# Heavy-chain and light-chain substitutions in an Fv against a DksA/TraR zinc finger protein

The starting design is an antibody Fv modelled against a bacterial DksA/TraR C4-type zinc finger domain-containing protein. All structures and binding outcomes here come from computation, and none has been measured.

Target: MDSLAREARDALVQRGERLRSRARPPPSVPEPGSLLSEAERQELLDIDAALQRIAGGQFGRCERCGGAMGRHRLRAIPEARYCMTCATLGR

Starting design: VH: EVQLLESGGGLVQPGGSLRLSCAASGFTFSDYTMSWVRQAPGKGLEWVSSIAAKFGLDYYADSVKGRFTISRDNSKNTLYLQMNSLRAEDTAVYYCARELILVSGSSRYLDVWGQGTTVTVSS VL: QAVLTQPASLSASPGASASLTCTLRSGISVYLYNIYWYQQKPGSPPQYLLRYYSDSYKQQGSGVPSRFSGSKDASANAGILLISGLQSEDEADYYCMILYSIRLVFGGGTKLTVL

The predicted pose of the binder on its target:
Amino acid sequence: MDSLAREARDALVQRGERLRSRARPPPSVPEPGSLLSEAERQELLDIDAALQRIAGGQFGRCERCGGAMGRHRLRAIPEARYCMTCATLGR
Amino acid sequence: EVQLLESGGGLVQPGGSLRLSCAASGFTFSDYTMSWVRQAPGKGLEWVSSIAAKFGLDYYADSVKGRFTISRDNSKNTLYLQMNSLRAEDTAVYYCARELILVSGSSRYLDVWGQGTTVTVSS
Amino acid sequence: QAVLTQPASLSASPGASASLTCTLRSGISVYLYNIYWYQQKPGSPPQYLLRYYSDSYKQQGSGVPSRFSGSKDASANAGILLISGLQSEDEADYYCMILYSIRLVFGGGTKLTVL
């Protein structure tokens, strides 16, 4: 695993743990994770997916087209699923 | 009309090989991630493999990794599955499916399916 | 332990409602996932029905009747497919699916019989 992937993994683990700790409701709250906004729920899913891509040796590949994402994008958004081109497509 | 048509199924002995094809029409094939999903007789659906639209990123279920290879030829609008070292548990109907990926909401599902092609692995 | 568990069969009367469950394995919260549903009639390939994440984030497949709907039962850690006003044509196998990391994972399927 190269140093960018290792750096991304460590950052994503910490971010994921912060979100999960906020998602654990007290007994009076009927839904698990009801304290997360929709954006935070999506972030947690993207983090979990990125960690699996890192573990599988596919960090930095676009899920839609298969193209490599730039290192500057991956450093800024390690949870990114799509390259810039695919991210601007609606479908 | 969007269509997917599988072919290449048949009877093969354990340890043998078979290549499935899926001909696509009615859409821009090179824009879509594609999948193979199989269904053993009387059983449920099992995802087998997927391949990204343009740049050869592929991934596999653990049950087939190392034995099966997904590929595509975007110039021929055709998806392939090369199956090597076949086993009795690979007996199934194999479906070709188009993945729809919606960037917003991170949705990824199989919106169009082919008719399926039957693979029987029997001694 | 299976990631998604569905009851093997369910029966209901014409005109009634059927509630099909898709239970996620302990440690995997249904709250965080899109739950996708597929219908398969005998001798035919599966067809996509709908997805449900929340009431604000759901999508009906093209041509799928509005009597099909999705929901979640957080206390049971399950996705739900509700079919109201059951018709004989709804007799089919129903599969749930999630995108589990980078994998598509299906439940074992429920055979719905309309009697």

Numbering is sequential along each chain, not an antibody scheme. Heavy-chain CDR-H1 and CDR-H2 hydrogen-bond to the target loop around Arg64 and Cys65, while heavy-chain Arg108 forms a salt bridge with target Glu63. The light chain covers the target helix carrying Arg41 and Leu45, along with the loop around Pro32. Each mutant is compared with the template, meaning the best design so far.

## Heavy-chain Ala52 to Val

After heavy-chain Ala52 to Val, the Fv is predicted to bind more loosely. This CDR-H2 alanine rests against target Cys65, whereas valine meets target Ala55 in a shifted pose. Heavy-chain Thr33 loses its hydrogen bond to the target Arg64 backbone, and heavy-chain Leu57 leaves target Gly66. There may be too little room for a branched side chain, and alanine stays.

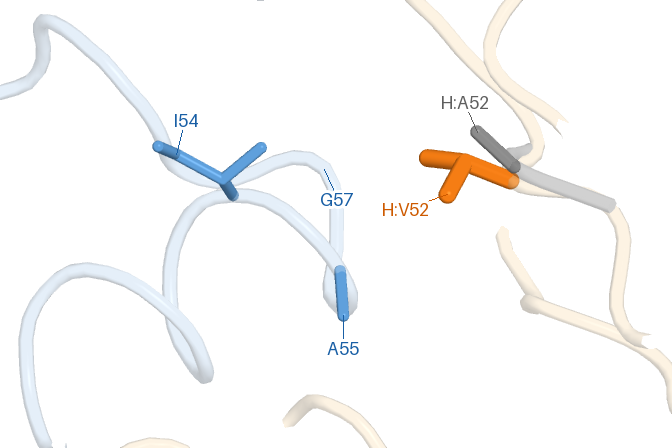
Heavy-chain Ala52 to Val, with the old binder overlaid on the new pose, the old side chain gray, the new one orange and target Ile54, Ala55 and Gly57 blue. Only one of the repeated predictions is pictured each time, with dashes for its possible hydrogen bonds; the description keeps to bonds found in a majority of the models.

## Light-chain Leu32 to Ala

Light-chain Leu32 to Ala is predicted to destabilize the complex severely. The CDR-L1 leucine lies against target Leu44 and Leu45, a hydrophobic patch that alanine is probably too short to cover. The mutant cannot be placed reliably on the target, so its contacts are unknown. Leucine stays.

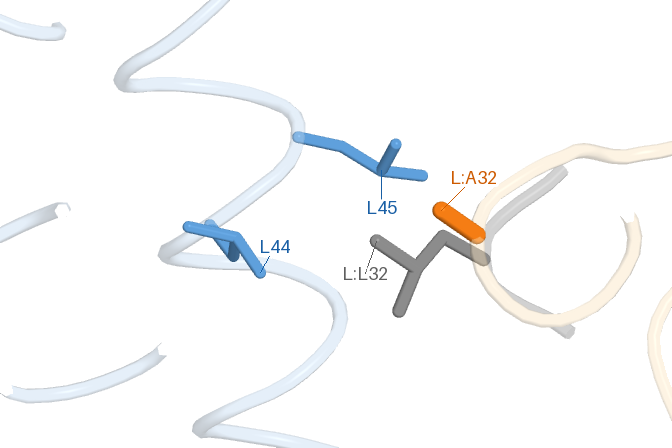
Light-chain Leu32 to Ala, overlaid on the earlier pose beside target Leu44 and Leu45.

## Heavy-chain Leu102 to Trp

Taken on its own, heavy-chain Leu102 to Trp appears binding-neutral in the model. Both CDR-H3 side chains lean on target Arg91, and neighbouring heavy-chain Val103 adds a contact with target Gly90. Extra bulk beside the target's C-terminus seems to buy nothing, so the template is unchanged.

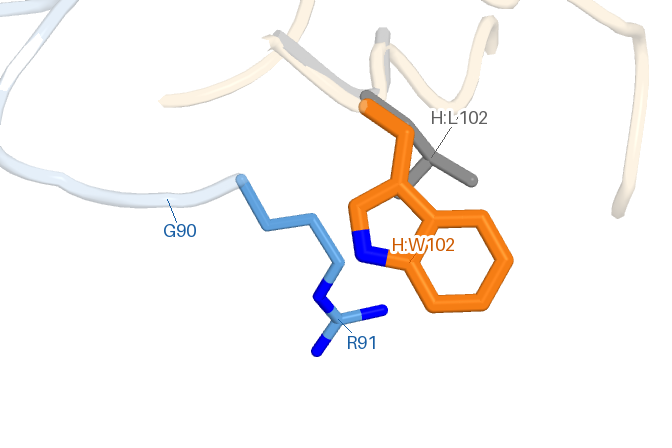
Heavy-chain Leu102 to Trp, with target Gly90 and Arg91.

## Light-chain Tyr31 to Asn

In the light-chain Tyr31 to Asn mutant, predicted recognition of the target is far poorer. The CDR-L1 tyrosine spans target Pro32, Gly33, Ser34 and Arg41, while the mutant finds no dependable pose. A small amide presumably cannot replace the broad surface of the ring, and tyrosine is retained.

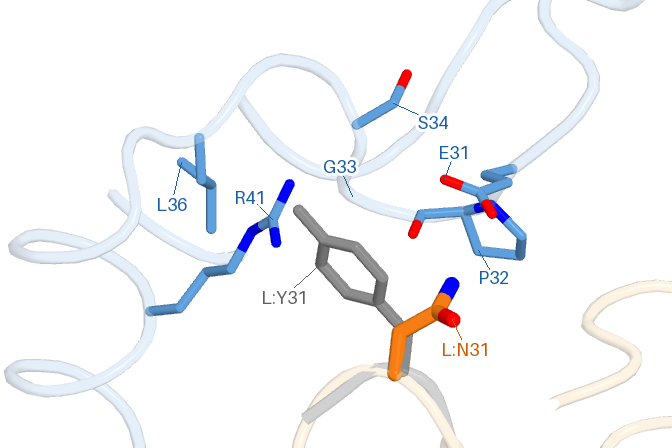
Light-chain Tyr31 to Asn, overlaid on the earlier pose near target Pro32, Gly33, Ser34 and Arg41.

## Heavy-chain Phe55 to Gly

By the model's reckoning, the heavy-chain Phe55 to Gly mutant is a stronger binder than the template. In CDR-H2, phenylalanine covers target Cys65 through Gly67, and its backbone hydrogen-bonds to target Arg61 and Cys65. Glycine only grazes that cysteine.

Elsewhere, heavy-chain Thr33 gains a hydrogen bond to the target Glu63 backbone, and heavy-chain Asp58 gains one to target Gln58. Heavy-chain Leu57 trades target Gly66 for Glu63, and light-chain Ser101 leaves target Gln52. Glycine's flexibility may let the surrounding residues settle better. This mutant becomes the template.

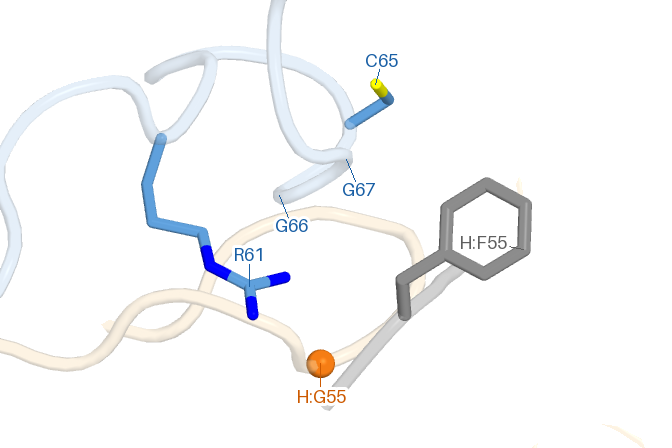
Heavy-chain Phe55 to Gly, with target Arg61, Cys65, Gly66 and Gly67.

## Heavy-chain Ser104 to Lys

Carrying heavy-chain Ser104 to Lys, the Fv has a far weaker predicted interaction than the template. The CDR-H3 serine makes no consistent target contact, and the mutant's placement is uncertain, so the contacts do not explain the drop. Serine stays.

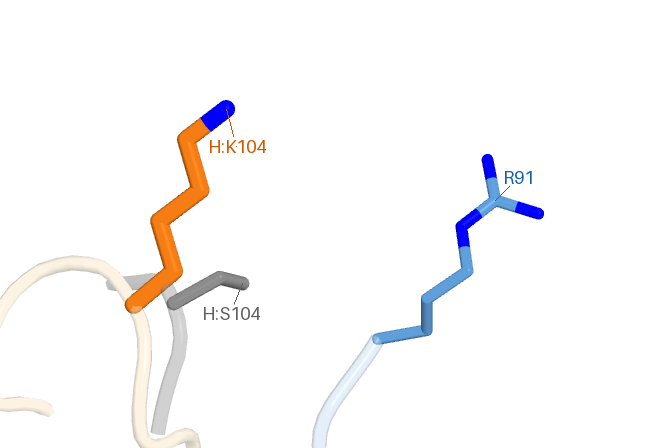
Heavy-chain Ser104 to Lys, overlaid on the earlier pose near target Arg91.

## Light-chain Tyr31 to Trp

After light-chain Tyr31 to Trp, the Fv is expected to bind about as before. In the current template, tyrosine sits against target Glu31. Tryptophan meets target Arg41 instead, and heavy-chain Tyr32 picks up target Arg91. Together with the asparagine result, this suggests that either large aromatic can serve. The template keeps tyrosine.

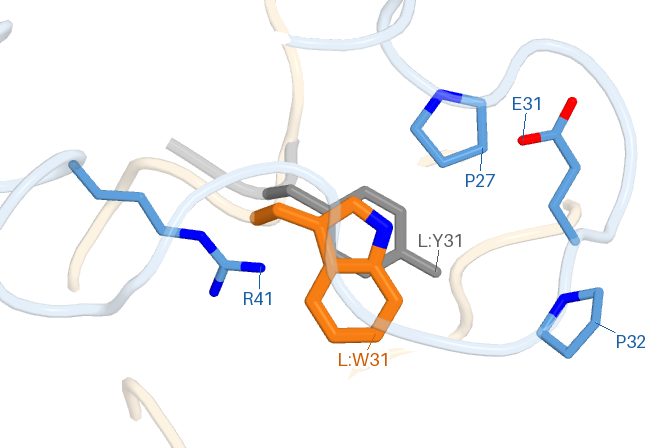
Light-chain Tyr31 to Trp, with target Pro27, Glu31, Pro32 and Arg41.

## Light-chain Leu99 to Glu

Light-chain Leu99 to Glu destabilizes the modelled complex. The CDR-L3 leucine only brushes target Arg81. Glutamate forms a salt bridge with it but also sits near negatively charged target Glu63, while heavy-chain Arg108 ends up close to positively charged target Arg81.

The hydrogen bonds recently gained by heavy-chain Thr33 and Asp58 disappear, as does the contact between heavy-chain Tyr59 and target Arg53. Repulsion and lost contacts probably outweigh the new bridge, and the substitution is dropped.

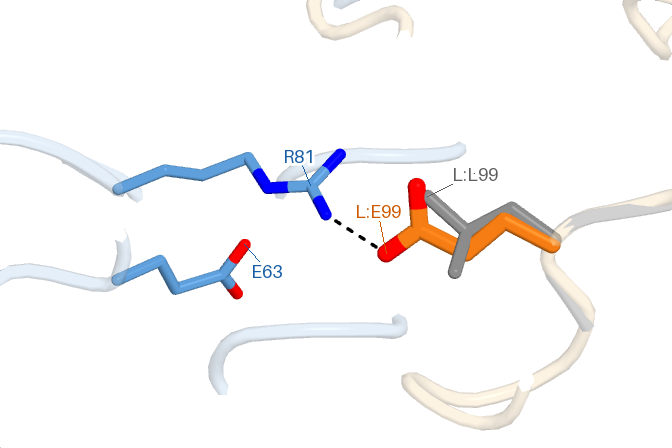
Light-chain Leu99 to Glu, with target Glu63 and Arg81.

## Heavy-chain Arg108 to Asn

By itself, heavy-chain Arg108 to Asn appears to disfavor binding in the prediction. The CDR-H3 salt bridge to target Glu63 gives way to a glancing contact with target Tyr82. Heavy-chain Val103 gains a contact with target Ala87, but that seemingly cannot replace arginine's reach and charge. Arginine stays.

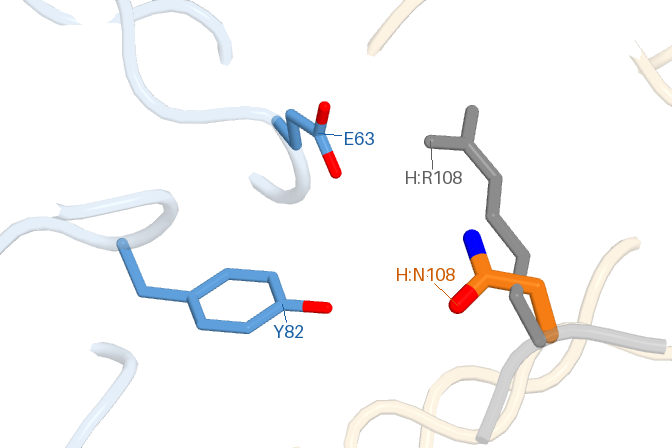
Heavy-chain Arg108 to Asn, with target Glu63 and Tyr82.

## Light-chain Ser101 to Pro

In the light-chain Ser101 to Pro mutant, computed recognition is essentially intact. CDR-L3 exchanges a hydrogen bond to the target Asp48 backbone for packing against target Asp48, Ala49 and Gln52. Meanwhile, heavy-chain Thr33 and Tyr59 lose hydrogen bonds to target Glu63, and that tyrosine also leaves target Arg53. Gains and losses may cancel, and the template stands.

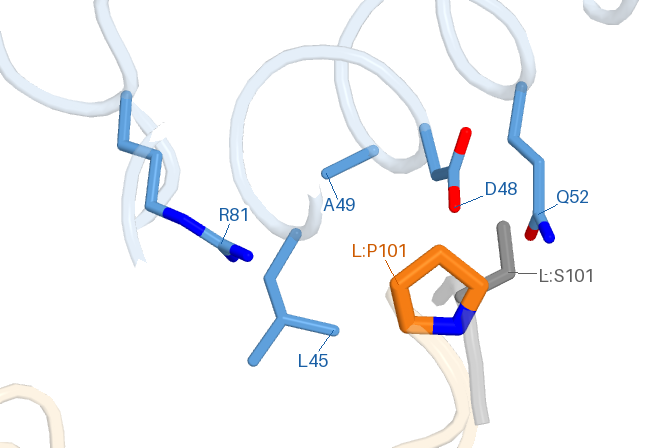
Light-chain Ser101 to Pro, with target Asp48, Ala49 and Gln52.

## Heavy-chain Tyr59 to Gln

The model rates the heavy-chain Tyr59 to Gln mutant a much weaker binder than the template. This CDR-H2 tyrosine lies against target Arg53 and Glu63 and hydrogen-bonds to the latter. No trustworthy pose emerges with glutamine, which can form hydrogen bonds but probably cannot reproduce the ring's packing. Tyrosine is kept.

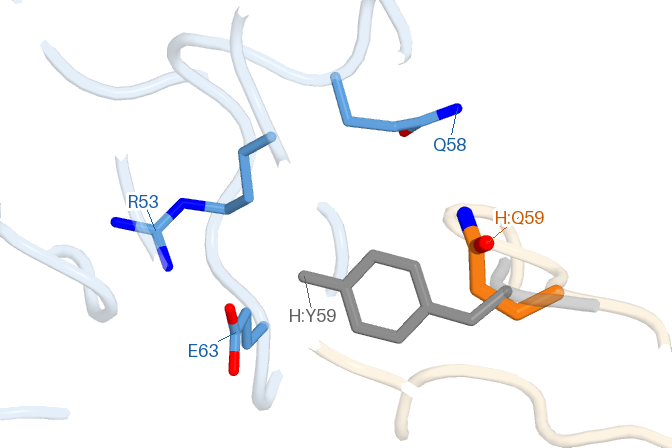
Heavy-chain Tyr59 to Gln, overlaid on the earlier pose with target Arg53, Gln58 and Glu63.

## Heavy-chain Asp58 to Ala

Carrying heavy-chain Asp58 to Ala, the Fv forms a stronger predicted interaction than the template does. This CDR-H2 position loses its side-chain hydrogen bond to target Gln58 but keeps the backbone one. The contacts alone do not explain the gain, though aspartate may cost more to desolvate than its bond repays. Alanine is carried forward.

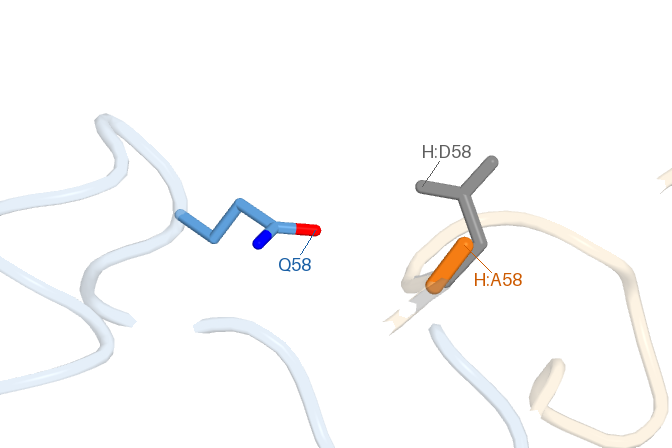
Heavy-chain Asp58 to Ala, with target Gln58.

## Heavy-chain Leu102 to Ile

After heavy-chain Leu102 to Ile, predicted binding is much as before. Leucine now only skims target Gly90 and Arg91, and isoleucine skims just the arginine. Light-chain Tyr31 and Ala74 lose contacts with target Gly33 and Glu31, respectively, at no apparent cost. As with tryptophan, another hydrophobic side chain seems tolerated, and leucine remains.

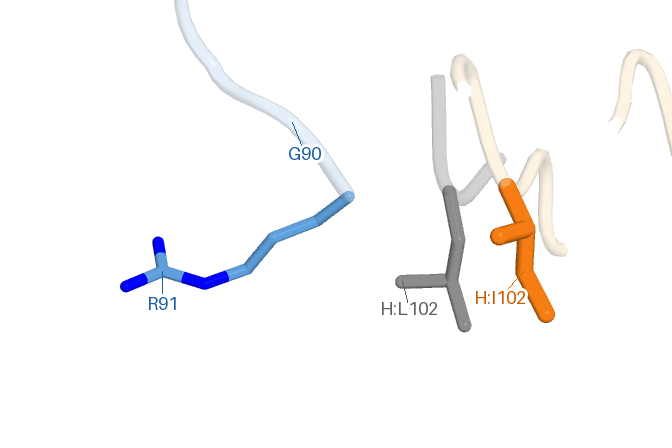
Heavy-chain Leu102 to Ile, with target Gly90 and Arg91.

## Light-chain Tyr57 to Asn

Light-chain Tyr57 to Asn is computed to stabilize the complex. The CDR-L2 tyrosine touches target Glu38 in the starting design but has no persistent contact in the current template. Asparagine only just reaches that glutamate, while light-chain Ser54 gains a hydrogen bond to it. Removing the ring may allow the loop a better approach. This mutant is the new template.

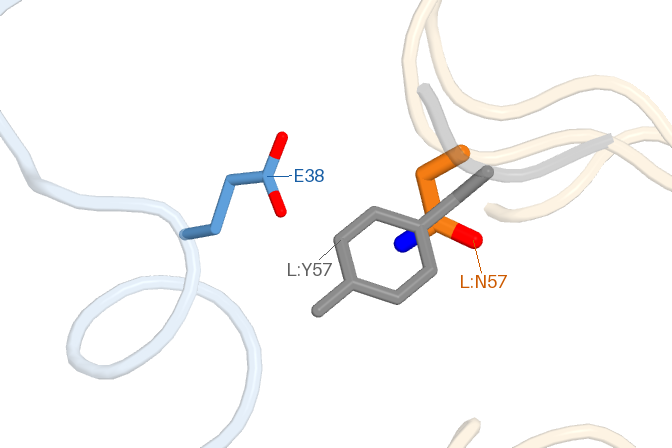
Light-chain Tyr57 to Asn, with target Glu38.

## Heavy-chain Ser104 to Lys on the updated template

Taken on its own, heavy-chain Ser104 to Lys now appears neutral for predicted binding. Serine still has no stable partner, and lysine lightly touches target Gly90, while light-chain Tyr53 gains packing against target Arg41.

Since this substitution's earlier, much poorer showing, the template has acquired heavy-chain Ala58 and light-chain Asn57. Its effect may therefore depend on the background, though neither change can be singled out. Lysine is not adopted.

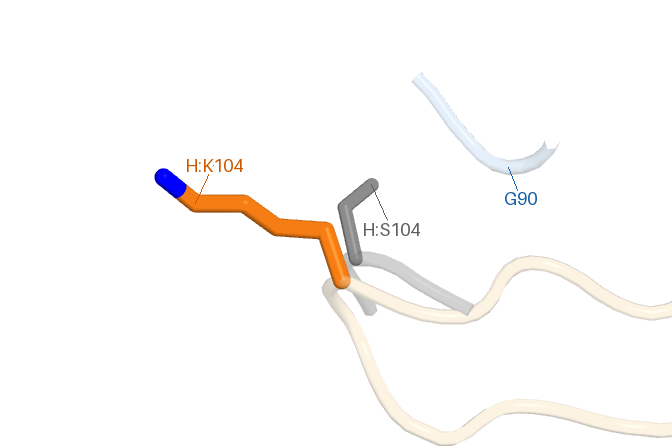
Heavy-chain Ser104 to Lys, with target Gly90.

## What the predictions favor

The best design combines heavy-chain Phe55 to Gly, heavy-chain Asp58 to Ala and light-chain Tyr57 to Asn. It is predicted to bind far better than the starting design, with a confidently modelled interface.

Final design: VH: EVQLLESGGGLVQPGGSLRLSCAASGFTFSDYTMSWVRQAPGKGLEWVSSIAAKGGLAYYADSVKGRFTISRDNSKNTLYLQMNSLRAEDTAVYYCARELILVSGSSRYLDVWGQGTTVTVSS VL: QAVLTQPASLSASPGASASLTCTLRSGISVYLYNIYWYQQKPGSPPQYLLRYYSDSNKQQGSGVPSRFSGSKDASANAGILLISGLQSEDEADYYCMILYSIRLVFGGGTKLTVL

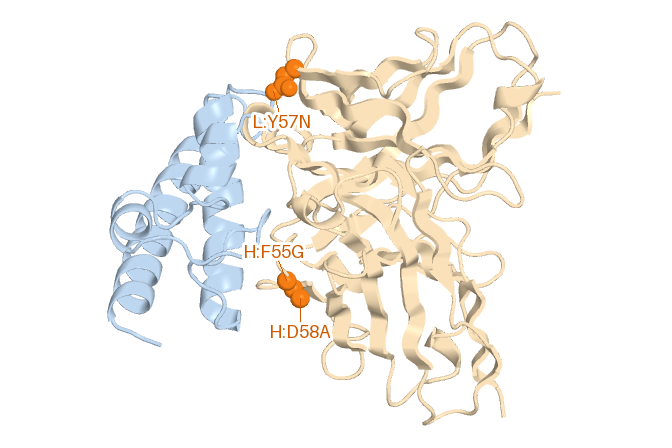
The whole final complex, with the target pale blue, the Fv pale orange and the side chains that differ from the start as orange spheres.

Around target Glu63, the predictions favor a long positive side chain at heavy-chain 108 and a hydrogen-bonding aromatic at heavy-chain 59. CDR-H2 holds this region largely through backbone hydrogen bonds and fares better with small residues at heavy-chain 52, 55 and 58.

On the light-chain side, the predictions favor a large aromatic at 31, a leucine-sized hydrophobe at 32 facing target Leu45, and asparagine over tyrosine at 57 near target Glu38. Heavy-chain 102 and light-chain 101 tolerate the substitutions tried.

The predictions argue against trimming the aromatic and hydrophobic anchors, removing the salt bridge to target Glu63, or placing an acid beside that glutamate at light-chain 99. Lysine at heavy-chain 104 offers no predicted gain and, depending on the template, can be very costly.